# Fitting a helical minibinder to the loops of a viral dioxygenase domain

A tryptophan in a loop is the landmark of this site, offering a broad aromatic face for a binder to close around. It belongs to the target, a prolyl 4-hydroxylase alpha subunit Fe(2+) 2OG dioxygenase domain-containing protein from Eurybiavirus. The binder is a 75-residue miniprotein that meets it with two helices.

Target sequence: MPHKINIEEHFLEPPYNIVETIAEYGDQQDRNTNVQADVTHWHLQQDGKFNCIIDKINENYPNHTIEELWGCTYRQGDYTTTHHHYGYDRAFVWFVDTHSSSPPLIFPDTDHPWLPPLKVIQPEKGKIYVFEGRDWHYVPPVTDGHKRVTMSGNMKIKEDSAHIWNLIQKDSFENNNNLTK

Starting binder sequence: SRRERLRRALRNFREFIREMILDFLQYVRQYRRYSGNGSREARENLKEALRDFLEHIRRMIREFREYVREILREQ

Modelled complex:
Amino acid sequence: MPHKINIEEHFLEPPYNIVETIAEYGDQQDRNTNVQADVTHWHLQQDGKFNCIIDKINENYPNHTIEELWGCTYRQGDYTTTHHHYGYDRAFVWFVDTHSSSPPLIFPDTDHPWLPPLKVIQPEKGKIYVFEGRDWHYVPPVTDGHKRVTMSGNMKIKEDSAHIWNLIQKDSFENNNNLTK
Amino acid sequence: SRRERLRRALRNFREFIREMILDFLQYVRQYRRYSGNGSREARENLKEALRDFLEHIRRMIREFREYVREILREQ
Repeated sequence: MPHKINIEEHFLEPPYNIVETIAEYGDQQDRNTNVQADVTHWHLQQDGKFNCIIDKINENYPNHTIEELWGCTYRQGDYTTTHHHYGYDRAFVWFVDTHSSSPPLIFPDTDHPWLPPLKVIQPEKGKIYVFEGRDWHYVPPVTDGHKRVTMSGNMKIKEDSAHIWNLIQKDSFENNNNLTK
Repeated sequence: SRRERLRRALRNFREFIREMILDFLQYVRQYRRYSGNGSREARENLKEALRDFLEHIRRMIREFREYVREILREQ
């Protein structure tokens, strides 16, 4: 059977100053992660400056908590190694500033990496892609002087919300088999 | 050609295995930050991740052997 990968797409126009706002945090990771680029600290979801993306994600995924939010600024030669997000239910990437030459986000076939990738996403300003935490992905090196700027995050399904939702909706669920996520 | 396809497939297989190993090692270093600093739960989660990692590798090896076998049957 063909392997399936479920990627959800949303759109949010980036604020005019978002690139500079991300850049003020600088590089806090010193290329010690899978992302070989400038990466902020991991908890920008606690910062009111990024409420636009936080609110957009929360609106579409009300049963999830944003556990991490960070910004990445790729310059020529920067890349992300192939990885997945252990222990998270979903992850997202928001393309804040891109160029037609920007490298894609690539999802390899994890069982057959010698075959073509399962998905290749070309960056487009404002696009948000949400995928499962277990989905392997990478970004090839940036090939020119055009920056590639993203905000990314990790999410978990709310344990208390899922539990409470099941308890509150138990009678309704048994009478109506229509669950929304 | 068949030989070129086999050579590419072997390279891609080896490269992805290497990337999986490196990513798993990075996960071990990072997991303790996110799951509770050396707790029993953190250790159990690491054991589960290791099991899943090894099962993934075994599955890839099986699929790769089958792919090579199919290429060698082609005329």

None of these binders has been made or tested, so every structure and binding outcome here is a computed prediction.

The landmark is the target's Trp114, surrounded at the start by the binder's Ala9, Asn12 and Phe13 from helix 1 and Glu63, Phe64 and Tyr67 from helix 2. Its loop also carries Thr110, Asp111, His112 and Pro113. Other target loops contribute Trp136, Thr82, His83, Tyr86 and a polar stretch from Asn32 to Asn34.

Each trial makes one or more replacements in the reference, meaning the best design so far, and is compared with it.

## Trial 1: N12L+H56N+Y67W

Predicted binding after N12L+H56N+Y67W is far worse than that of the reference. In the starting binder, Asn12 and Tyr67 lie against the target's Trp114. His56, on helix 2, hydrogen-bonds to the target's Asp111 and Thr110 backbone while resting on Thr110 and Trp136.

The variant cannot be placed reliably on the target, so there are no new contacts to read. Losing the histidine ring or crowding Trp114 could each do harm, but the trial cannot separate them. The starting design remains the reference.

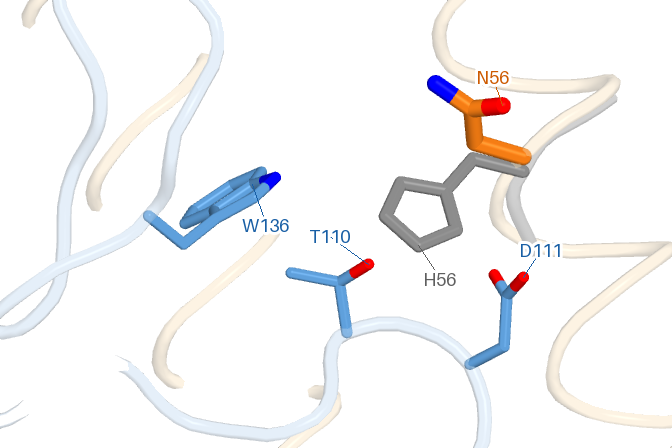
H56N, with the variant laid onto the earlier design's pose, showing the old side chain in gray, the new one in orange and the target's Thr110, Asp111 and Trp136 in blue. Only one of the repeated predictions is pictured each time, with dashes for its possible hydrogen bonds; some don't hold up in repeat predictions, and the text doesn't count them.

## Trial 2: N12A

With N12A, predicted binding to the target gets better. The binder's Asn12 touches the target's Trp114 without making a hydrogen bond to it, and Ala12 keeps that contact.

A methyl group plausibly suits the indole ring better than an amide that needs polar partners, and alanine also favors a helix more than asparagine does. N12A is carried forward.

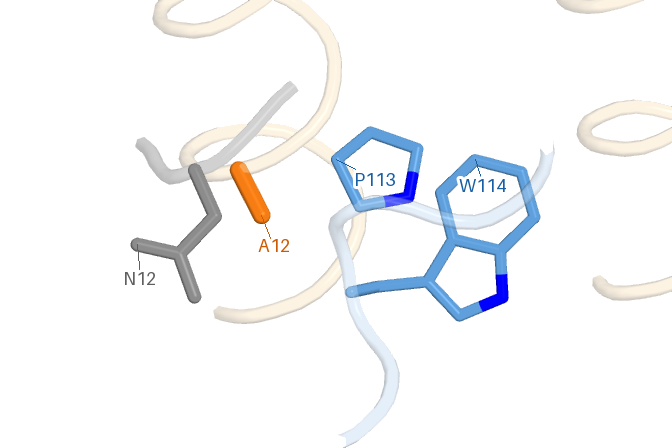
N12A beside the target's Pro113 and Trp114.

## Trial 3: Q30E

Modelling Q30E suggests much poorer binding to the target. The binder's Gln30, on helix 1, only grazes the target's Thr33, and the glutamate variant finds no dependable pose.

So faint a contact does not explain so large an effect. The new negative charge might be unwelcome on a target rich in acidic residues, but that is conjecture. Gln30 stays.

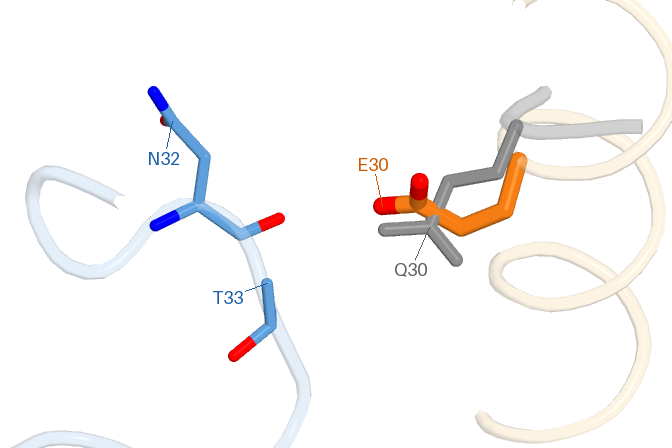
Q30E, laid onto the earlier design's pose, near the target's Asn32 and Thr33.

## Trial 4: D23G

Judged against the reference, the D23G variant's predicted hold on the target is looser. Asp23, on the binder's helix 1, hydrogen-bonds to the target's Asn34 and Tyr86 and sits against His83 and Trp136. Gly23 gives all this up and merely brushes Thr82.

The binder's Glu19 also loses its hydrogen bond to Thr82, and new contacts, including a bond from the binder's Asp52 to Tyr86, evidently do not compensate. Lost bonds, lost packing and glycine's tendency to loosen a helix are all possible causes. The replacement is dropped.

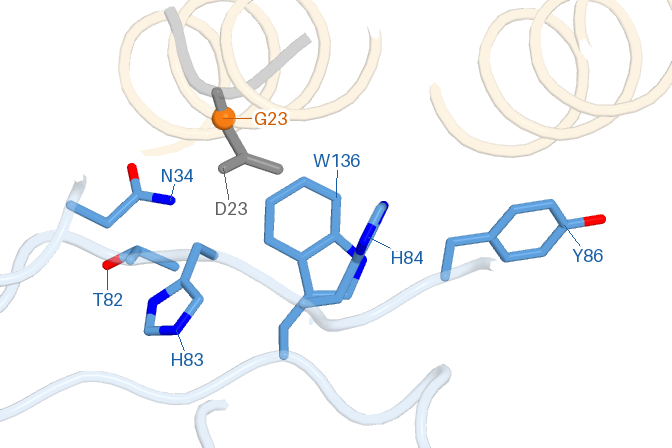
D23G among the target's Asn34, Thr82, His83, His84, Tyr86 and Trp136.

## Trial 5: R59E

Per the model, R59E greatly impairs recognition of the target. Arg59, on the binder's helix 2, lies along the target's Asp111 and forms a salt bridge with it. Glu59 makes only glancing contact with Asp111 and Met1.

The binder's His56 loses its hydrogen bond to Asp111 too, and its Ala49 leaves Tyr86. The likely cause is that an attraction between opposite charges has become a repulsion between carboxylates. Arg59 is retained.

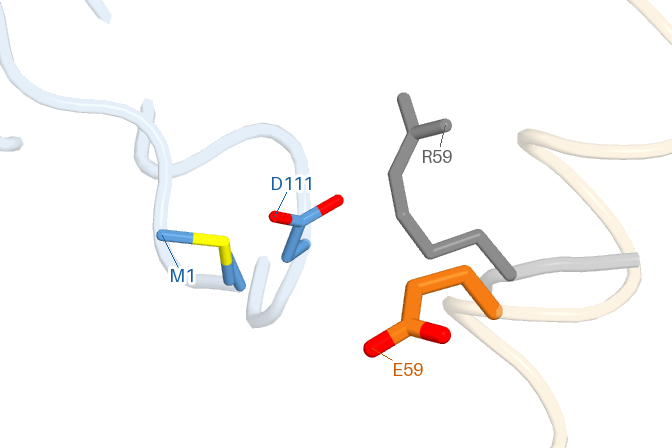
R59E with the target's Met1 and Asp111.

## Trial 6: Y67L

Binding after Y67L is predicted to be far worse than that of the reference. Tyr67, late in the binder's helix 2, rests on the target's Trp114, whereas the leucine variant has no trustworthy placement.

Leucine is hydrophobic but shorter and without a flat ring, so it may cover the indole too poorly for this version of the binder. With no pose to inspect, that remains a guess. The reference keeps Tyr67.

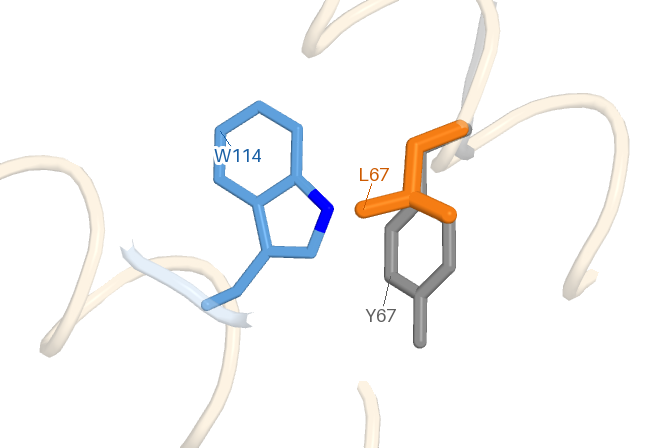
Y67L, laid onto the earlier design's pose, next to the target's Trp114.

## Trial 7: Q26L

When it comes to Q26L, computed binding to the target improves. Gln26, on the binder's helix 1, hydrogen-bonds to the backbone of the target's Asn32. Leu26 trades that bond for packing against Thr33 and Asn34.

A hydrogen bond at the rim of an interface competes with water and may be worth little. Even polar residues offer carbon surface, such as the methyl group of threonine, and covering it with leucine seems the better bargain. Q26L joins N12A in the reference.

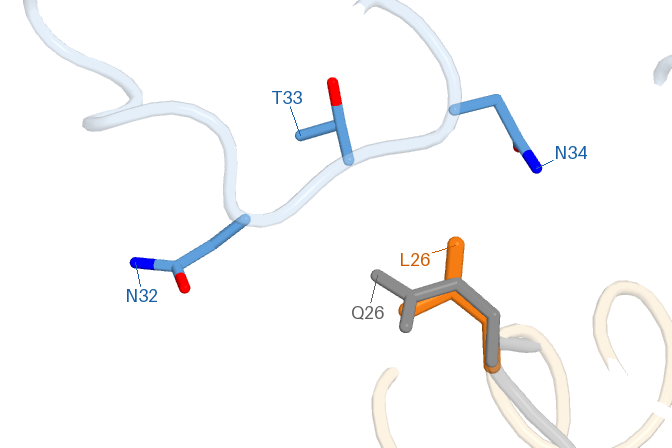
Q26L against the target's Asn32, Thr33 and Asn34.

## Trial 8: R59M

The prediction for R59M points to poorer binding. Methionine keeps a long, flexible side chain but has no charge, so the salt bridge to the target's Asp111 disappears and little contact remains. The binder's neighboring His56 and Met60 also lose packing on Thr110 and Asp111, respectively, though some contacts form elsewhere.

Read alongside R59E, this suggests that the positive charge itself matters: removing it hurts, and reversing it hurts badly. Arg59 stays.

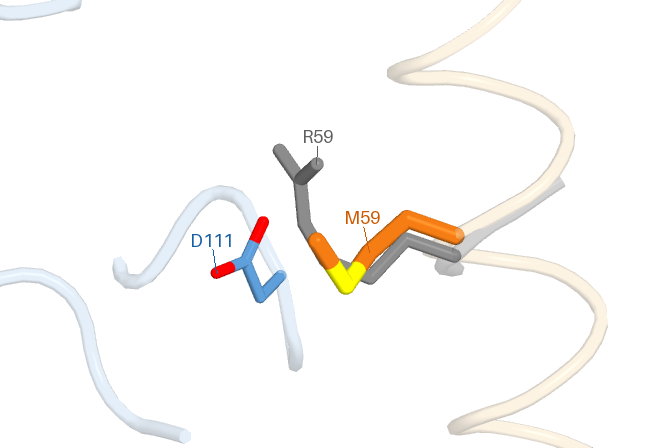
R59M facing the target's Asp111.

## Trial 9: F16Q+E63N+F64Y

Compared with the reference, the F16Q+E63N+F64Y variant is expected to hold the target more firmly. On helix 1, Phe16 spans the target's Thr82, Thr110, Pro113 and Trp136, while the slimmer Gln16 touches just Thr110 and Pro113. On helix 2, Asn63 exchanges Glu63's hydrogen bond to His112 for one to the Asp111 backbone, still lying against His112 and Trp114. Tyr64 meets Trp114 as Phe64 does.

Neighboring binder residues adjust. Ala12 reaches Pro113, Met20 reaches Thr110, and Met60 leaves Asp111. His56 gives up its packing and backbone bond at Thr110 and bonds to that residue's side chain instead.

Less bulk at 16 may let the loop settle, and removing a negative charge near Asp111 may help, but no single replacement can take the credit. All three are carried forward.

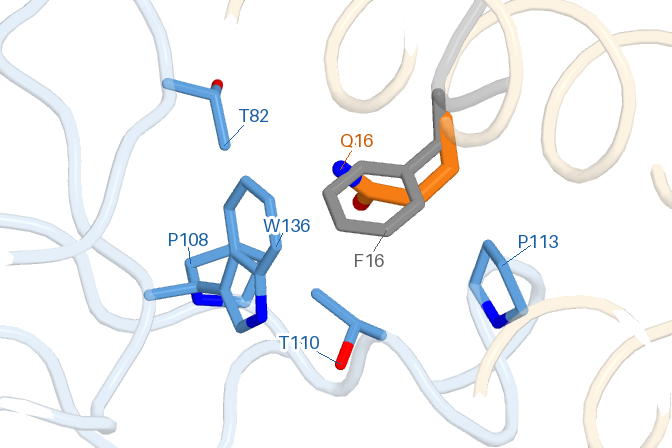
F16Q with the target's Thr82, Pro108, Thr110, Pro113 and Trp136.

## Trial 10: E19D

According to the model, E19D probably leaves recognition of the target intact. Glu19, on the binder's helix 1, touches and hydrogen-bonds to the target's Thr82. Aspartate, one methylene shorter, scarcely reaches it.

The bond therefore appears to contribute little, perhaps because water serves both partners about as well. With no gain, Glu19 is kept.

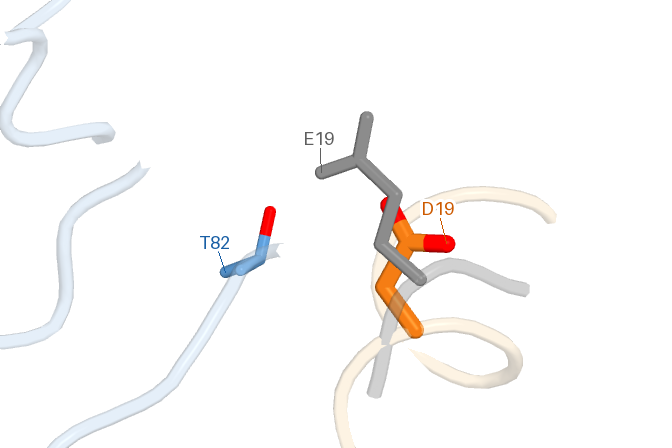
E19D near the target's Thr82.

## Trial 11: N63R

Computed binding after N63R falls below that of the reference. Arg63 still rests on the target's His112 and Trp114, but lacks Asn63's hydrogen bond to the Asp111 backbone. The binder's Ala9 also loses touch with Trp114.

A positive charge near this loop is evidently not enough. Since asparagine also replaces the longer glutamate in an improved design, a short amide able to meet the backbone seems the better fit. Asn63 remains.

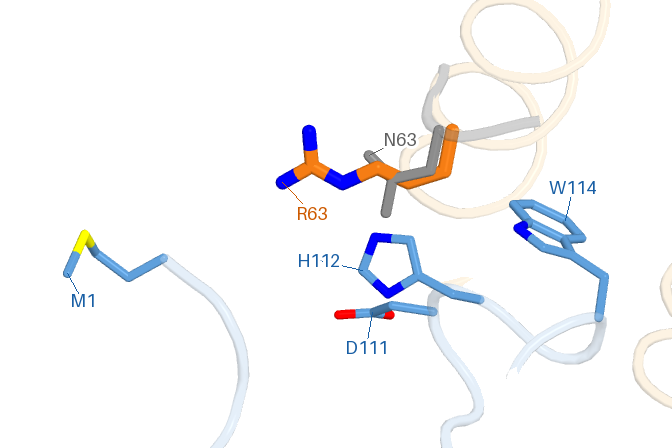
N63R with the target's Met1, Asp111, His112 and Trp114.

## Trial 12: Y67L

With Y67L in the current reference, predicted binding stays about where it was. Leu67 takes over the tyrosine's contact with the target's Trp114. The binder's Ala9 slips off that ring, while its Arg29 gains a hydrogen bond to the target's Asn32 backbone.

The same replacement is very damaging in trial 6, before Q26L and F16Q+E63N+F64Y. Position 67 therefore has no absolute need for a ring, and the improved interface may simply depend on it less. The reference is unchanged.

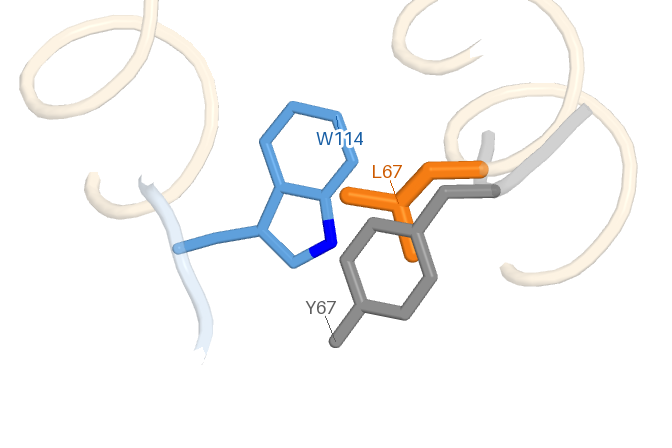
Y67L beside the target's Trp114.

## Trial 13: D23S

Modelling D23S suggests essentially unchanged binding. The binder's Ser23 loses the aspartate's hydrogen bonds to the target's Asn34 and Tyr86 but stays against His83 and Trp136.

Glycine loses the packing as well and fares worse, so filling this space or supporting the helix may matter more than those bonds. The comparison is imperfect because the two trials use different references. Asp23 stays.

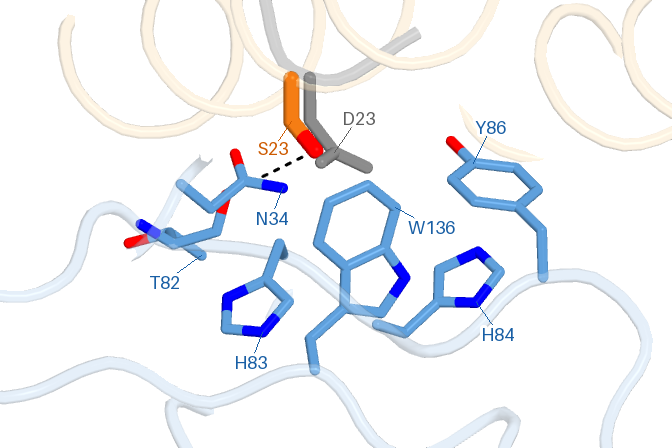
D23S among the target's Asn34, Thr82, His83, His84, Tyr86 and Trp136.

## Trial 14: M20L+Q30E+A49M

Against the reference, the predicted hold of M20L+Q30E+A49M is neither firmer nor looser. Leu20, on helix 1, covers the target's Thr110 and Trp136 as Met20 does. Met49, on helix 2, keeps the alanine's contact with Tyr86. Glu30 skims Asn32, where Gln30 has no lasting contact, and the binder's Met60 comes off Thr110.

Q30E, so costly in trial 3, is tolerated here, whether because of the improved reference or the accompanying replacements. None of the three is adopted.

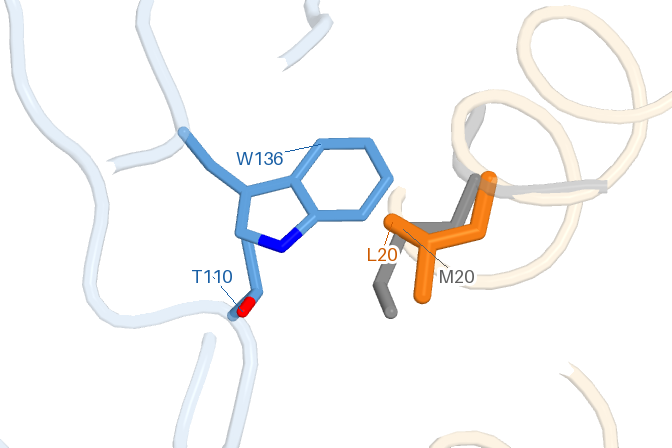
M20L against the target's Thr110 and Trp136.

## Trial 15: A12S+Y27F+Y67F

Per the model, A12S+Y27F+Y67F probably preserves recognition of the target. Ser12 keeps the alanine's contacts with the target's Pro113 and Trp114. Phe27, on helix 1, still meets Tyr86, and Phe67 still meets Trp114.

Neither tyrosine hydrogen-bonds to the target, which may explain why their hydroxyl groups seem dispensable, and serine is nearly as small as alanine. The reference stands.

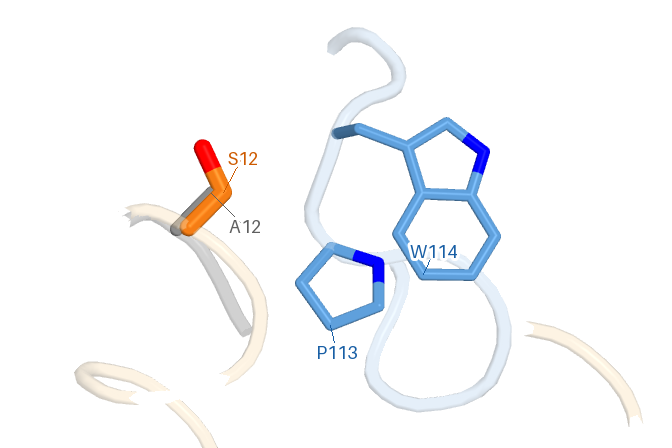
A12S beside the target's Pro113 and Trp114.

## Trial 16: F13W+Q16K+Y27F

Predicted binding after F13W+Q16K+Y27F is on par with that of the reference. Along the binder's helix 1, Trp13 and Phe27 keep their predecessors' contacts with the target's Trp114 and Tyr86, respectively. Lys16 retains Thr110 and Pro113, extends to Pro108 and Thr82, and hydrogen-bonds to Thr82.

The binder also shifts on the target, so the added contacts may be offset by the change in fit. These replacements are not carried forward.

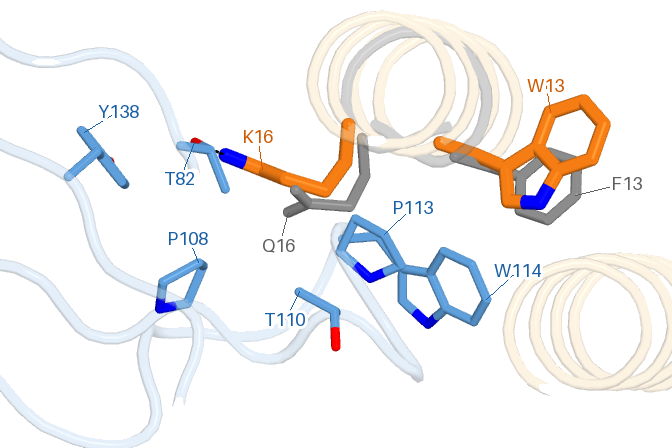
Q16K and F13W with the target's Thr82, Pro108, Thr110, Pro113, Trp114 and Tyr138.

## Trial 17: Y67W

As for Y67W, modelled binding stays roughly where it was. The binder's Trp67 lies on the target's Trp114, as the tyrosine does, and the larger ring finds no new partner. Tyr67 is kept.

This hints that N12L or H56N causes the loss in trial 1, but Y67L has already shown how much a result at this position can depend on the rest of the binder.

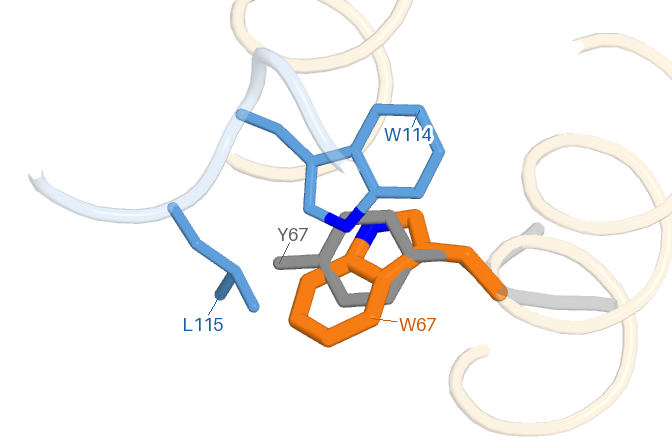
Y67W with the target's Trp114 and Leu115.

## The final design

The best design overall is the one from trial 9, which carries N12A+F16Q+Q26L+E63N+F64Y. Its interface is modelled with confidence, and it is predicted to bind far better than the starting design.

Final binder sequence: SRRERLRRALRAFREQIREMILDFLLYVRQYRRYSGNGSREARENLKEALRDFLEHIRRMIRNYREYVREILREQ

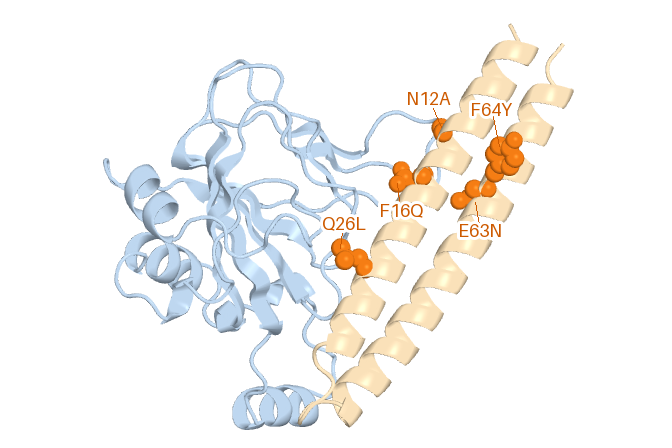
The final complex, with the target in pale blue, the binder in pale orange and the side chains that differ from the start as orange spheres.

## What this target wants from a binder

The predictions favor enclosing the target's Trp114 with small side chains at binder positions 9 and 12 and aromatic ones at 13 and 64. Position 67 completes the enclosure and accepts several large hydrophobic residues in the improved design, although an aromatic one is the safer choice.

At the target's Asp111, they favor the positive charge of Arg59, flanked by hydrogen bonds from His56 and the short amide of Asn63. Gln16 and Tyr64 are supported only as a group with Asn63, and His56 is never tested alone.

Elsewhere, they favor leucine at binder position 26 against the target's Thr33 and Asn34, and aspartate or serine at 23 against His83 and Trp136. A hydrophobic residue at 20 covers Trp136, and aromatic rings at 24 and 27 meet Tyr86. The hydrogen bonds from positions 19 and 23 appear expendable when removed separately.

The predictions argue against an acidic or neutral residue at 59, glycine at 23 and arginine at 63. Glutamate at 30 and leucine at 67 are risks, tolerated only once the rest of the interface has improved.